# A nanobody against the JAB domain-containing protein of Megamonas

An aspartate on an exposed helix is the most distinctive feature of this site on the JAB domain-containing protein from Megamonas. A second aspartate follows it one helical turn later, so this part of the target favours positively charged partners, while greasy and polar surfaces lie close by.

Target sequence: MRIKENIFKEIVESPAPPPEVGGIIGGKEDIITCYFADKGSKENCYDSYYPSTDLLNKQIDKWQDDGIDFYGIYHTHFAGDDGLSSSDRRYIVNIMQAMPSQIQYLYFPIVFKNNMLIYKAIRENNIVKIVQEDIEII

The binder is a nanobody, a single antibody domain that reaches its target mainly through three loops, CDR1, CDR2 and CDR3. Residues are numbered sequentially along each chain.

Starting nanobody: EVQLVESGGGLVQPGGSLRLSCTASGMVRSLRSIGWYRQAPGNQRELAATIKLLGTTDYADSVKGRFTISRDKNTVYLQMNSLKPEDTAVYYCHLKQLRSRGSFLDYWGQGTQVTVSS

Modelled complex:
Amino acid sequence: MRIKENIFKEIVESPAPPPEVGGIIGGKEDIITCYFADKGSKENCYDSYYPSTDLLNKQIDKWQDDGIDFYGIYHTHFAGDDGLSSSDRRYIVNIMQAMPSQIQYLYFPIVFKNNMLIYKAIRENNIVKIVQEDIEII
Amino acid sequence: EVQLVESGGGLVQPGGSLRLSCTASGMVRSLRSIGWYRQAPGNQRELAATIKLLGTTDYADSVKGRFTISRDKNTVYLQMNSLKPEDTAVYYCHLKQLRSRGSFLDYWGQGTQVTVSS
């Protein structure tokens, strides 16, 4: 995943759990150039992130008005929790299955103290495949 | 270019149910919304239901609680329950997507007839 340095630095400064929080990432030509932070739709969720869907869709609409593409959804994990849970994997698959078929991939960064791991959901023969990808800060 | 193919219309009794489907083919990357508008004879075409990229829905007040829109990839579904004679219309699939900054393309299906009568 290619990301602007200032955007990377701002996202990794997200509040640490509890609660888990998240947001959306956007850009052009497979370069992440903006984000929108989201506290989530449910109160007192210590170990889960529930996206504020209506708020995030409004932001995607604003991005489209400016020619900015939607590239994925990040969320925070507790320190030392570097993997995707079964719930995270179901969440990613459900999002990808709802996307138009021409959206061949989305990024799902896992954010923790001063770093992130990049998970990429890829549509391959109507199957959603999740792979870990390197980050390129530019 | 996007092509929209609708199905699932027909004749049904009051209180009955129908399920419409619409499949979008072609390049749909920058989706703004997809859904249905309806037009009764002598009336203007009006929104029935839409769904956005992340699943935000919007319904006409006249169908709230009776109609449910959902999407699976490039296919959108409208589940129509508790149908009334007032729901009789041609239902048009509609897709809105980004062409360029601030400019959008609108695509329409040919329409499918829904008739609610005893």

The two aspartates are D61 and D65 of the target. In the starting model, the binder's R32 (CDR1) forms salt bridges with both, and its K52 (CDR2) forms one with D61. Beside them, L53 and L54 of CDR2 cover a patch that includes the target's I60, F70, M99 and P100. CDR3 lies near D65 and D66, and framework residues R71, K73 and N74 reach the target's A98, N126, S101 and Q102.

All structures here, and all reported gains, losses and neutral results, are computational estimates, not measurements. Each variant is compared with the running best, which at first is the starting nanobody.

## Charged contacts along the helix

The first variant carries two swaps, R32I in CDR1 and K52N in CDR2. Its predicted affinity is far lower, and the running best stays as it is. R32 bridges D61 and D65 and hydrogen-bonds to the backbone of D61, while K52 pairs with D61 and packs on N57. The model gives no reliable placement for the new side chains. Isoleucine and asparagine are both uncharged, so the loss of attraction to the aspartates probably contributes, though the two swaps cannot be separated.

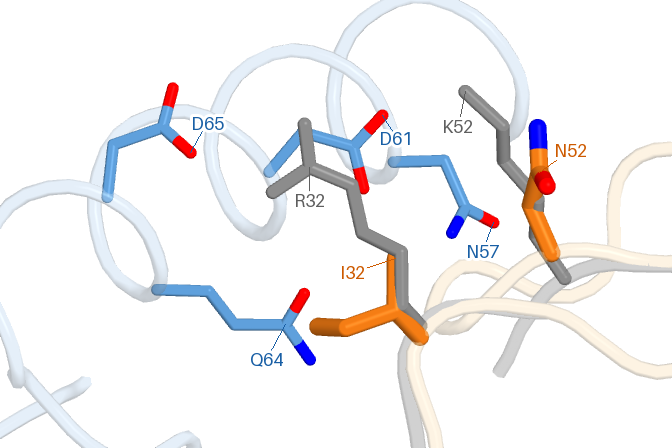
R32I and K52N laid onto the earlier design's pose, with the old side chains in gray, the new ones in orange and the target's N57, D61, Q64 and D65 in blue. The close-ups each come from a single predicted structure, whose polar contacts are dashed; the description keeps to bonds found in a majority of the models.

R29Q changes another CDR1 arginine, and predicted binding is sharply reduced, so R29 is kept. In the running best, R29 only grazes the target's Y71, Q102 and I103. Glutamine is shorter and uncharged, but such slight contacts do not account for so large a drop, and the variant's own pose is too uncertain to supply a reason.

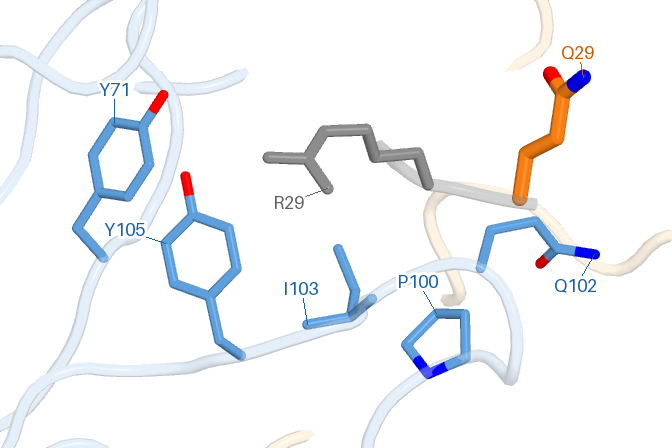
R29Q beside the target's Y71, P100, Q102, I103 and Y105.

In CDR3, the swap R101N is far inferior by the score and is not carried forward. R101 packs on the target's D66 and hydrogen-bonds to its backbone, although it also sits near K28, a target residue of like charge. Asparagine relieves that repulsion but is shorter and has no charge to offer D66. The loss of reach and charge may outweigh the relief; no dependable pose exists to confirm it.

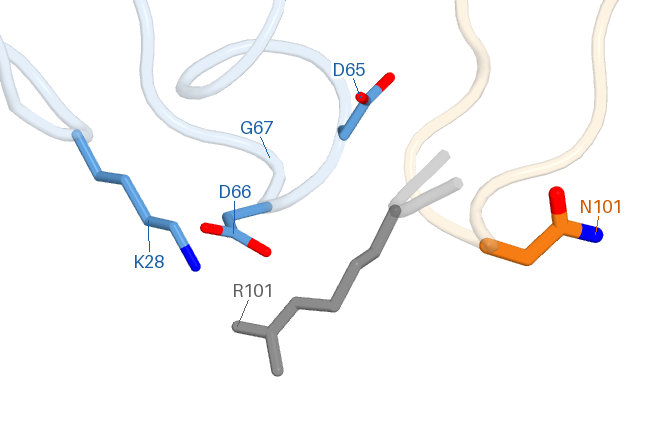
R101N laid onto the earlier design's pose, near the target's K28, D65, D66 and G67.

## The greasy patch and the loops around it

L54S, in CDR2, is predicted to weaken binding severely, and the leucine stays. L54 packs on the target's L56, N57, I60 and F70, and its backbone hydrogen-bonds to N57. Serine is small and polar, so it would cover much less of this largely hydrophobic surface. That is the likely reason, although the variant's contacts cannot be read with confidence.

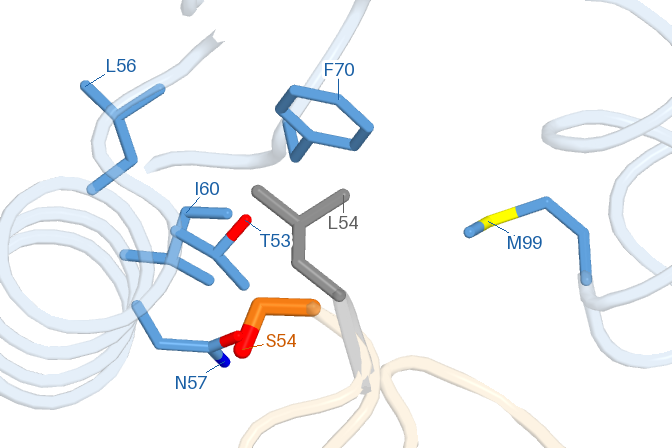
L54S laid onto the earlier design's pose, with the target's T53, L56, N57, I60, F70 and M99.

The next variant pairs G26T in CDR1 with R101F in CDR3. Its predicted affinity is far lower, and neither swap is kept. The backbone of G26 hydrogen-bonds to the target's Q102, while R101 makes the contacts with D66 described above. Phenylalanine brings a bulky, uncharged ring to an acidic edge, which seems a poor match. Even so, the share of each swap is unknown, and the modelled pose is unreliable.

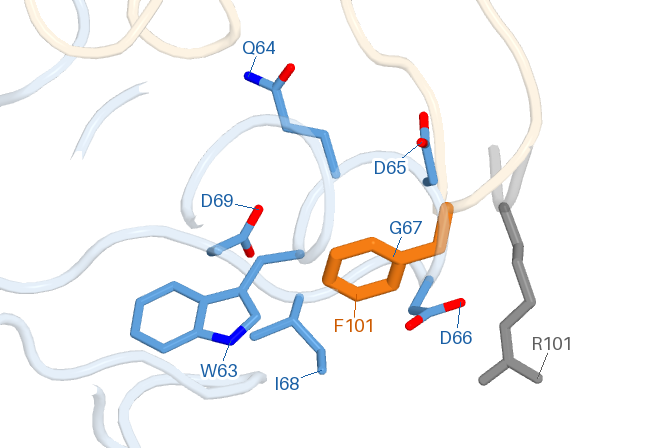
R101F laid onto the earlier design's pose, near the target's W63, Q64, D65, D66, G67, I68 and D69.

L31I in CDR1 and G102R in CDR3 are tried together, and the pair is expected to reduce affinity greatly; the running best is unchanged. L31 packs on the target's P100 and hydrogen-bonds through its backbone to Q64. G102 and D65 share a hydrogen bond between their backbones. Isoleucine is as greasy as leucine, whereas arginine adds far more bulk than glycine, so crowding at 102 is one possible cause. The pair does not isolate it.

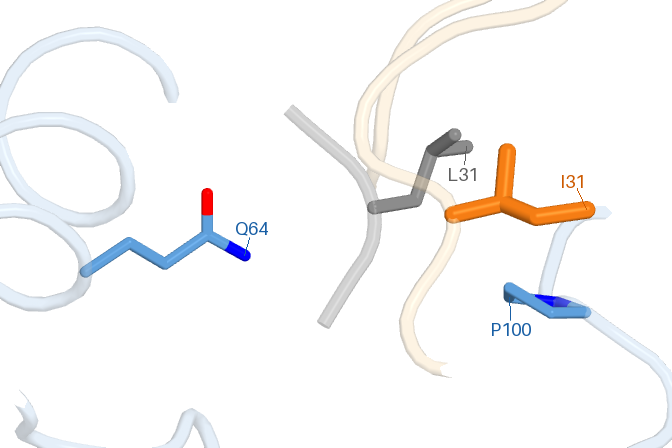
L31I beside the target's Q64 and P100.

With L53Q, in CDR2, predicted binding is again much reduced, and L53 remains. This leucine packs on F70, M99 and P100 of the target. Glutamine is similar in length but polar, so it probably pays a cost for being buried against such greasy neighbours. The model settles on no clear replacement contacts.

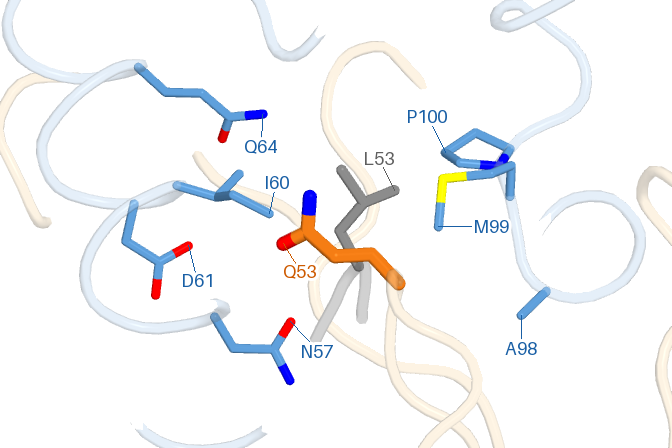
L53Q among the target's N57, I60, D61, Q64, A98, M99 and P100.

One position along, L54P is far inferior to the running best by the score and is dropped. Here the new residue is still nonpolar, so lost greasiness alone is a weak explanation. Proline restricts the backbone, and L54 uses its backbone as well as its side chain to hold the target's N57 in place. Disturbing that link is a plausible cause, but the uncertain pose cannot show it directly.

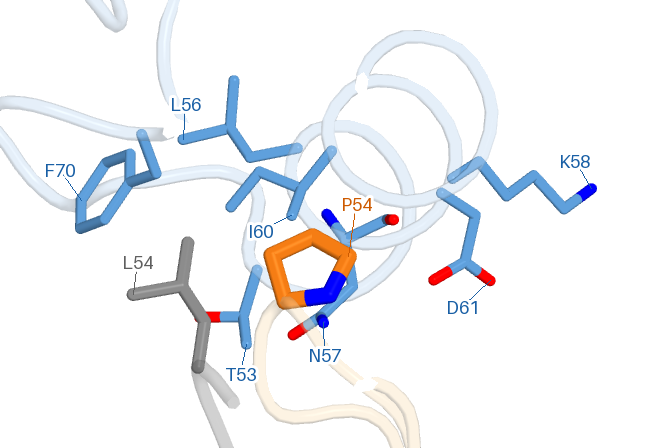
L54P laid onto the earlier design's pose, with the target's T53, L56, N57, K58, I60, D61 and F70.

G55N places a side chain where CDR2 had none, and it is predicted to weaken binding by a wide margin. The glycine is retained. G55 itself has only a glancing contact with the target's N57, so little is lost there directly. The added bulk may disturb the loop between L54 and T56, but the contacts do not establish this.

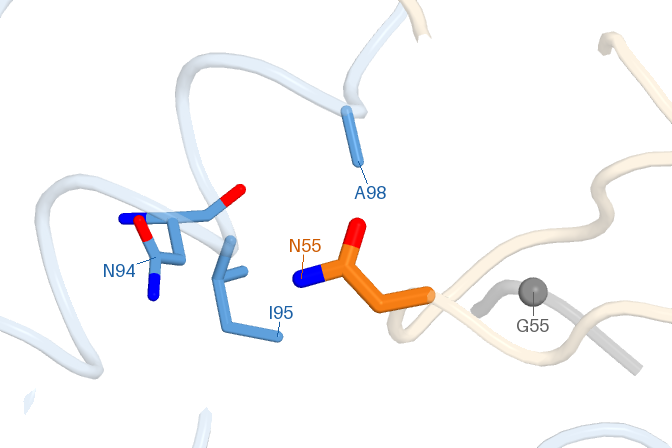
G55N beside the target's N94, I95 and A98.

A double variant then combines L54F in CDR2 with R101S in CDR3. Predicted affinity is far lower, and both original residues stay. Phenylalanine keeps position 54 greasy but is larger than leucine and may not fit the same space over I60 and F70. Serine at 101 gives up the arginine's charge and length beside D66. Either change could matter, and no trustworthy pose tells them apart.

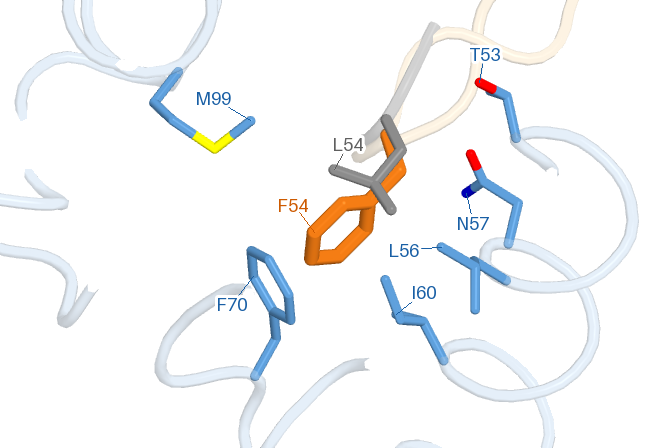
L54F laid onto the earlier design's pose, with the target's T53, L56, N57, I60, F70 and M99.

## CDR1 from the helix to Q102

R32P returns to the arginine that bridges D61 and D65, this time as a single swap. It is expected to reduce affinity severely, and R32 is kept. Proline can neither pair with the two aspartates nor offer a side-chain hydrogen bond to the backbone of D61. Loss of the charge is the simplest inference, although proline's stiffness could also disturb CDR1.

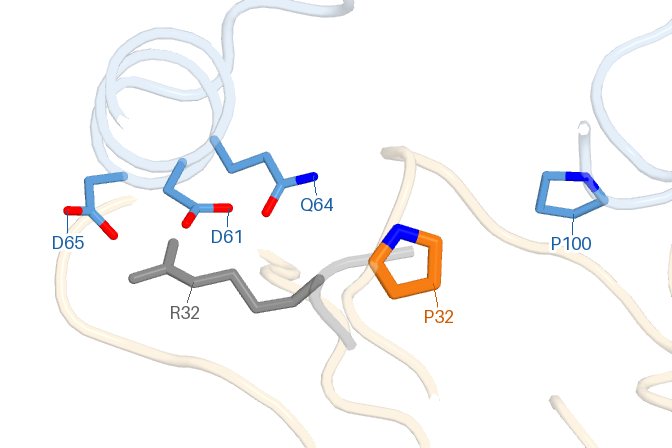
R32P beside the target's D61, Q64, D65 and P100.

G26Q alters the start of CDR1. Predicted binding is improved, and the swap is carried forward into the running best. The backbone hydrogen bond from position 26 to Q102 disappears, and Q26 itself has no steady contact with the target. The gains lie nearby: M27 now packs on P100, and R29 packs on D69 and hydrogen-bonds to the backbone of F70. Elsewhere, G102 loses its backbone link to D65, and R101 is no longer close to K28. The benefit therefore appears indirect, perhaps through a shift in CDR1.

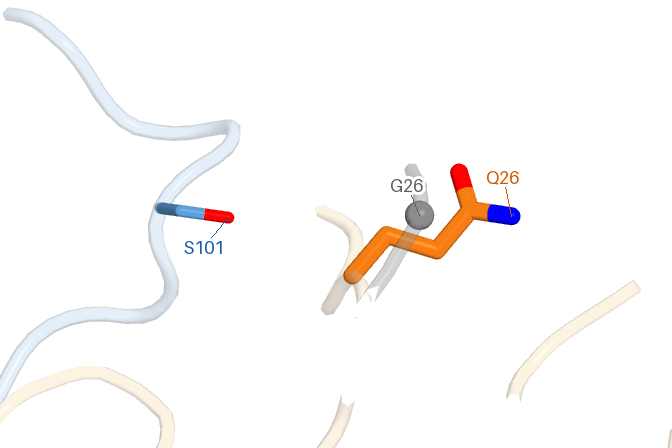
G26Q beside the target's S101.

On this new background, R29L is tried, and it is far inferior by the score, so the arginine stays. R29 now packs on D69 and I103, hydrogen-bonds to the backbone of F70 and uses its own backbone to reach Q102. Leucine could still pack on I103, but it has no charge for D69 and no side-chain hydrogen bond for F70. Those losses are a reasonable explanation, though the variant's pose is not dependable.

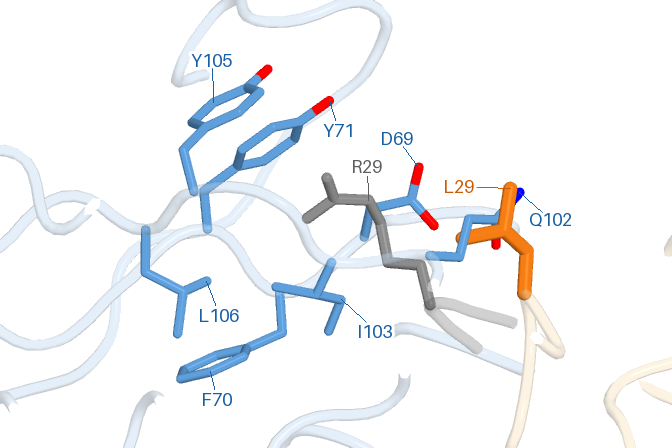
R29L laid onto the earlier design's pose, near the target's D69, F70, Y71, Q102, I103, Y105 and L106.

## The P100 surface and the loop ends

L53A shortens the CDR2 leucine that covers F70, M99 and P100. It is predicted to weaken binding drastically and is not adopted. Alanine remains nonpolar but is much smaller, so it probably leaves part of this surface uncovered. Here bulk is the property in question, since greasy character is largely preserved.

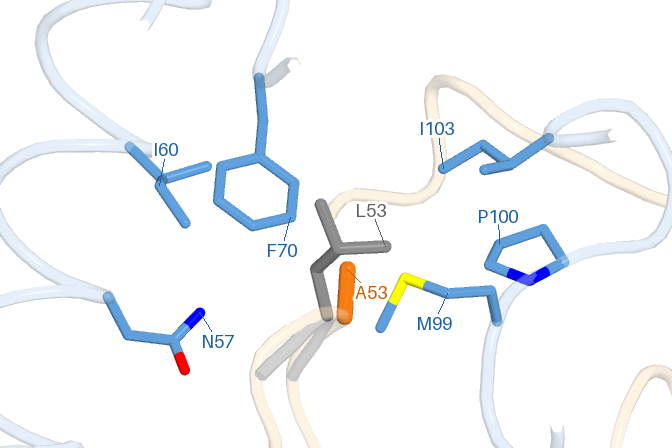
L53A laid onto the earlier design's pose, with the target's N57, I60, F70, M99, P100 and I103.

V28I in CDR1 and R101S in CDR3 are made together, and predicted affinity falls far below that of the running best, which stands. V28 packs on the target's Q102, and R101 now forms a salt bridge with D66. Isoleucine is only slightly larger than valine, whereas serine removes the charge from that salt bridge. The second change looks the more costly, but the pairing leaves this unproven.

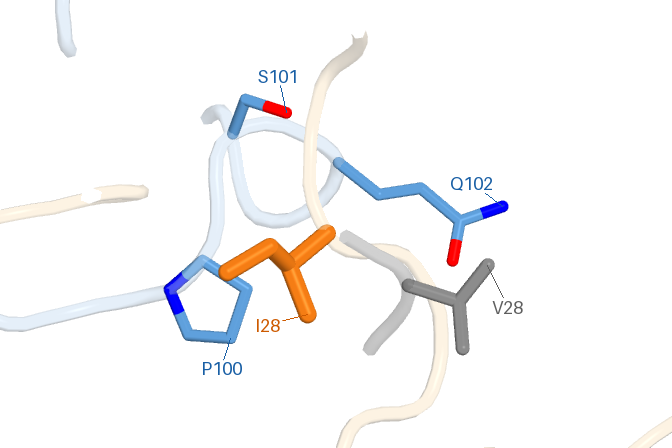
V28I laid onto the earlier design's pose, near the target's P100, S101 and Q102.

V28S and G102N change the same two loops. This variant is superior by the score, and both swaps join the running best. S28 touches P100 and Q102 only lightly, where V28 had packed on Q102, and N102 makes slight contact with D65 and G67. The clearer gain is at R29, which now forms a salt bridge with D69. Neither swap can be given the credit alone, and their own contacts do not explain the improvement.

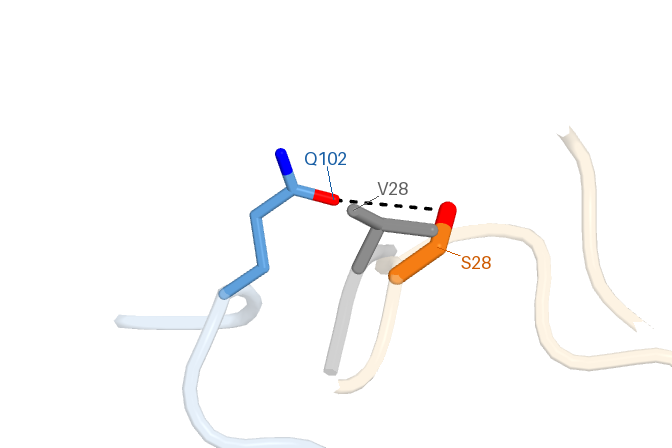
V28S beside the target's Q102.

## The final interface

The overall best design carries G26Q, V28S and G102N, and its predicted affinity is far higher than that of the starting nanobody.

Final sequence: EVQLVESGGGLVQPGGSLRLSCTASQMSRSLRSIGWYRQAPGNQRELAATIKLLGTTDYADSVKGRFTISRDKNTVYLQMNSLKPEDTAVYYCHLKQLRSRNSFLDYWGQGTQVTVSS

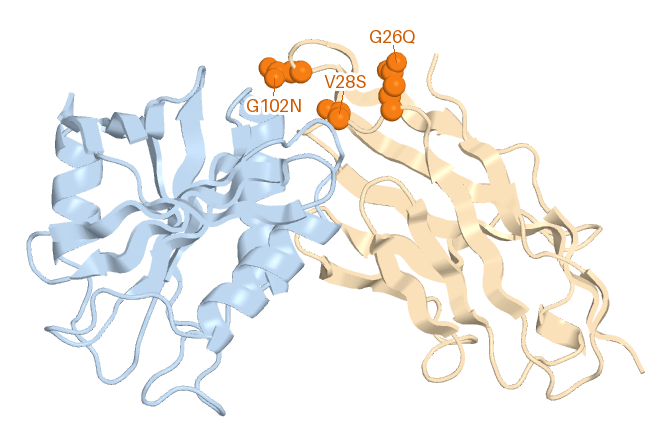
The whole final complex, with the target in pale blue, the binder in pale orange and the side chains that differ from the start as orange spheres.

Its modelled interface is only moderately confident. Within that limit, the predictions favor a binder with positive charge over the acidic helix. R32 pairs with D61 and D65, and both variants lacking it fare far worse, one of them as a single swap. K52 also pairs with D61, but it was tested only alongside R32. R29 should stay an arginine: glutamine and leucine both fail by a wide margin, and in the final model it pairs with D69.

CDR2 supplies the greasy contacts. Position 53 favors a side chain both nonpolar and large, since polar glutamine and small alanine are each far inferior. Position 54 favors leucine over serine or proline; phenylalanine was seen only with a second swap. G55 is best left without a side chain, as far as asparagine shows. T56, never varied, hydrogen-bonds to D54 and N57.

The edges call for more caution. Asparagine at 101 is far worse than arginine, and phenylalanine and serine also appear in poor variants, though never alone. Yet R101 has no modelled contact in the final complex, so its role remains unclear. Glutamine suits position 26 without touching the target steadily. Serine at 28 and asparagine at 102 are favored only as a pair.

Above all, the predictions advise against removing charge beside the aspartates, or greasy bulk beside F70, M99 and P100.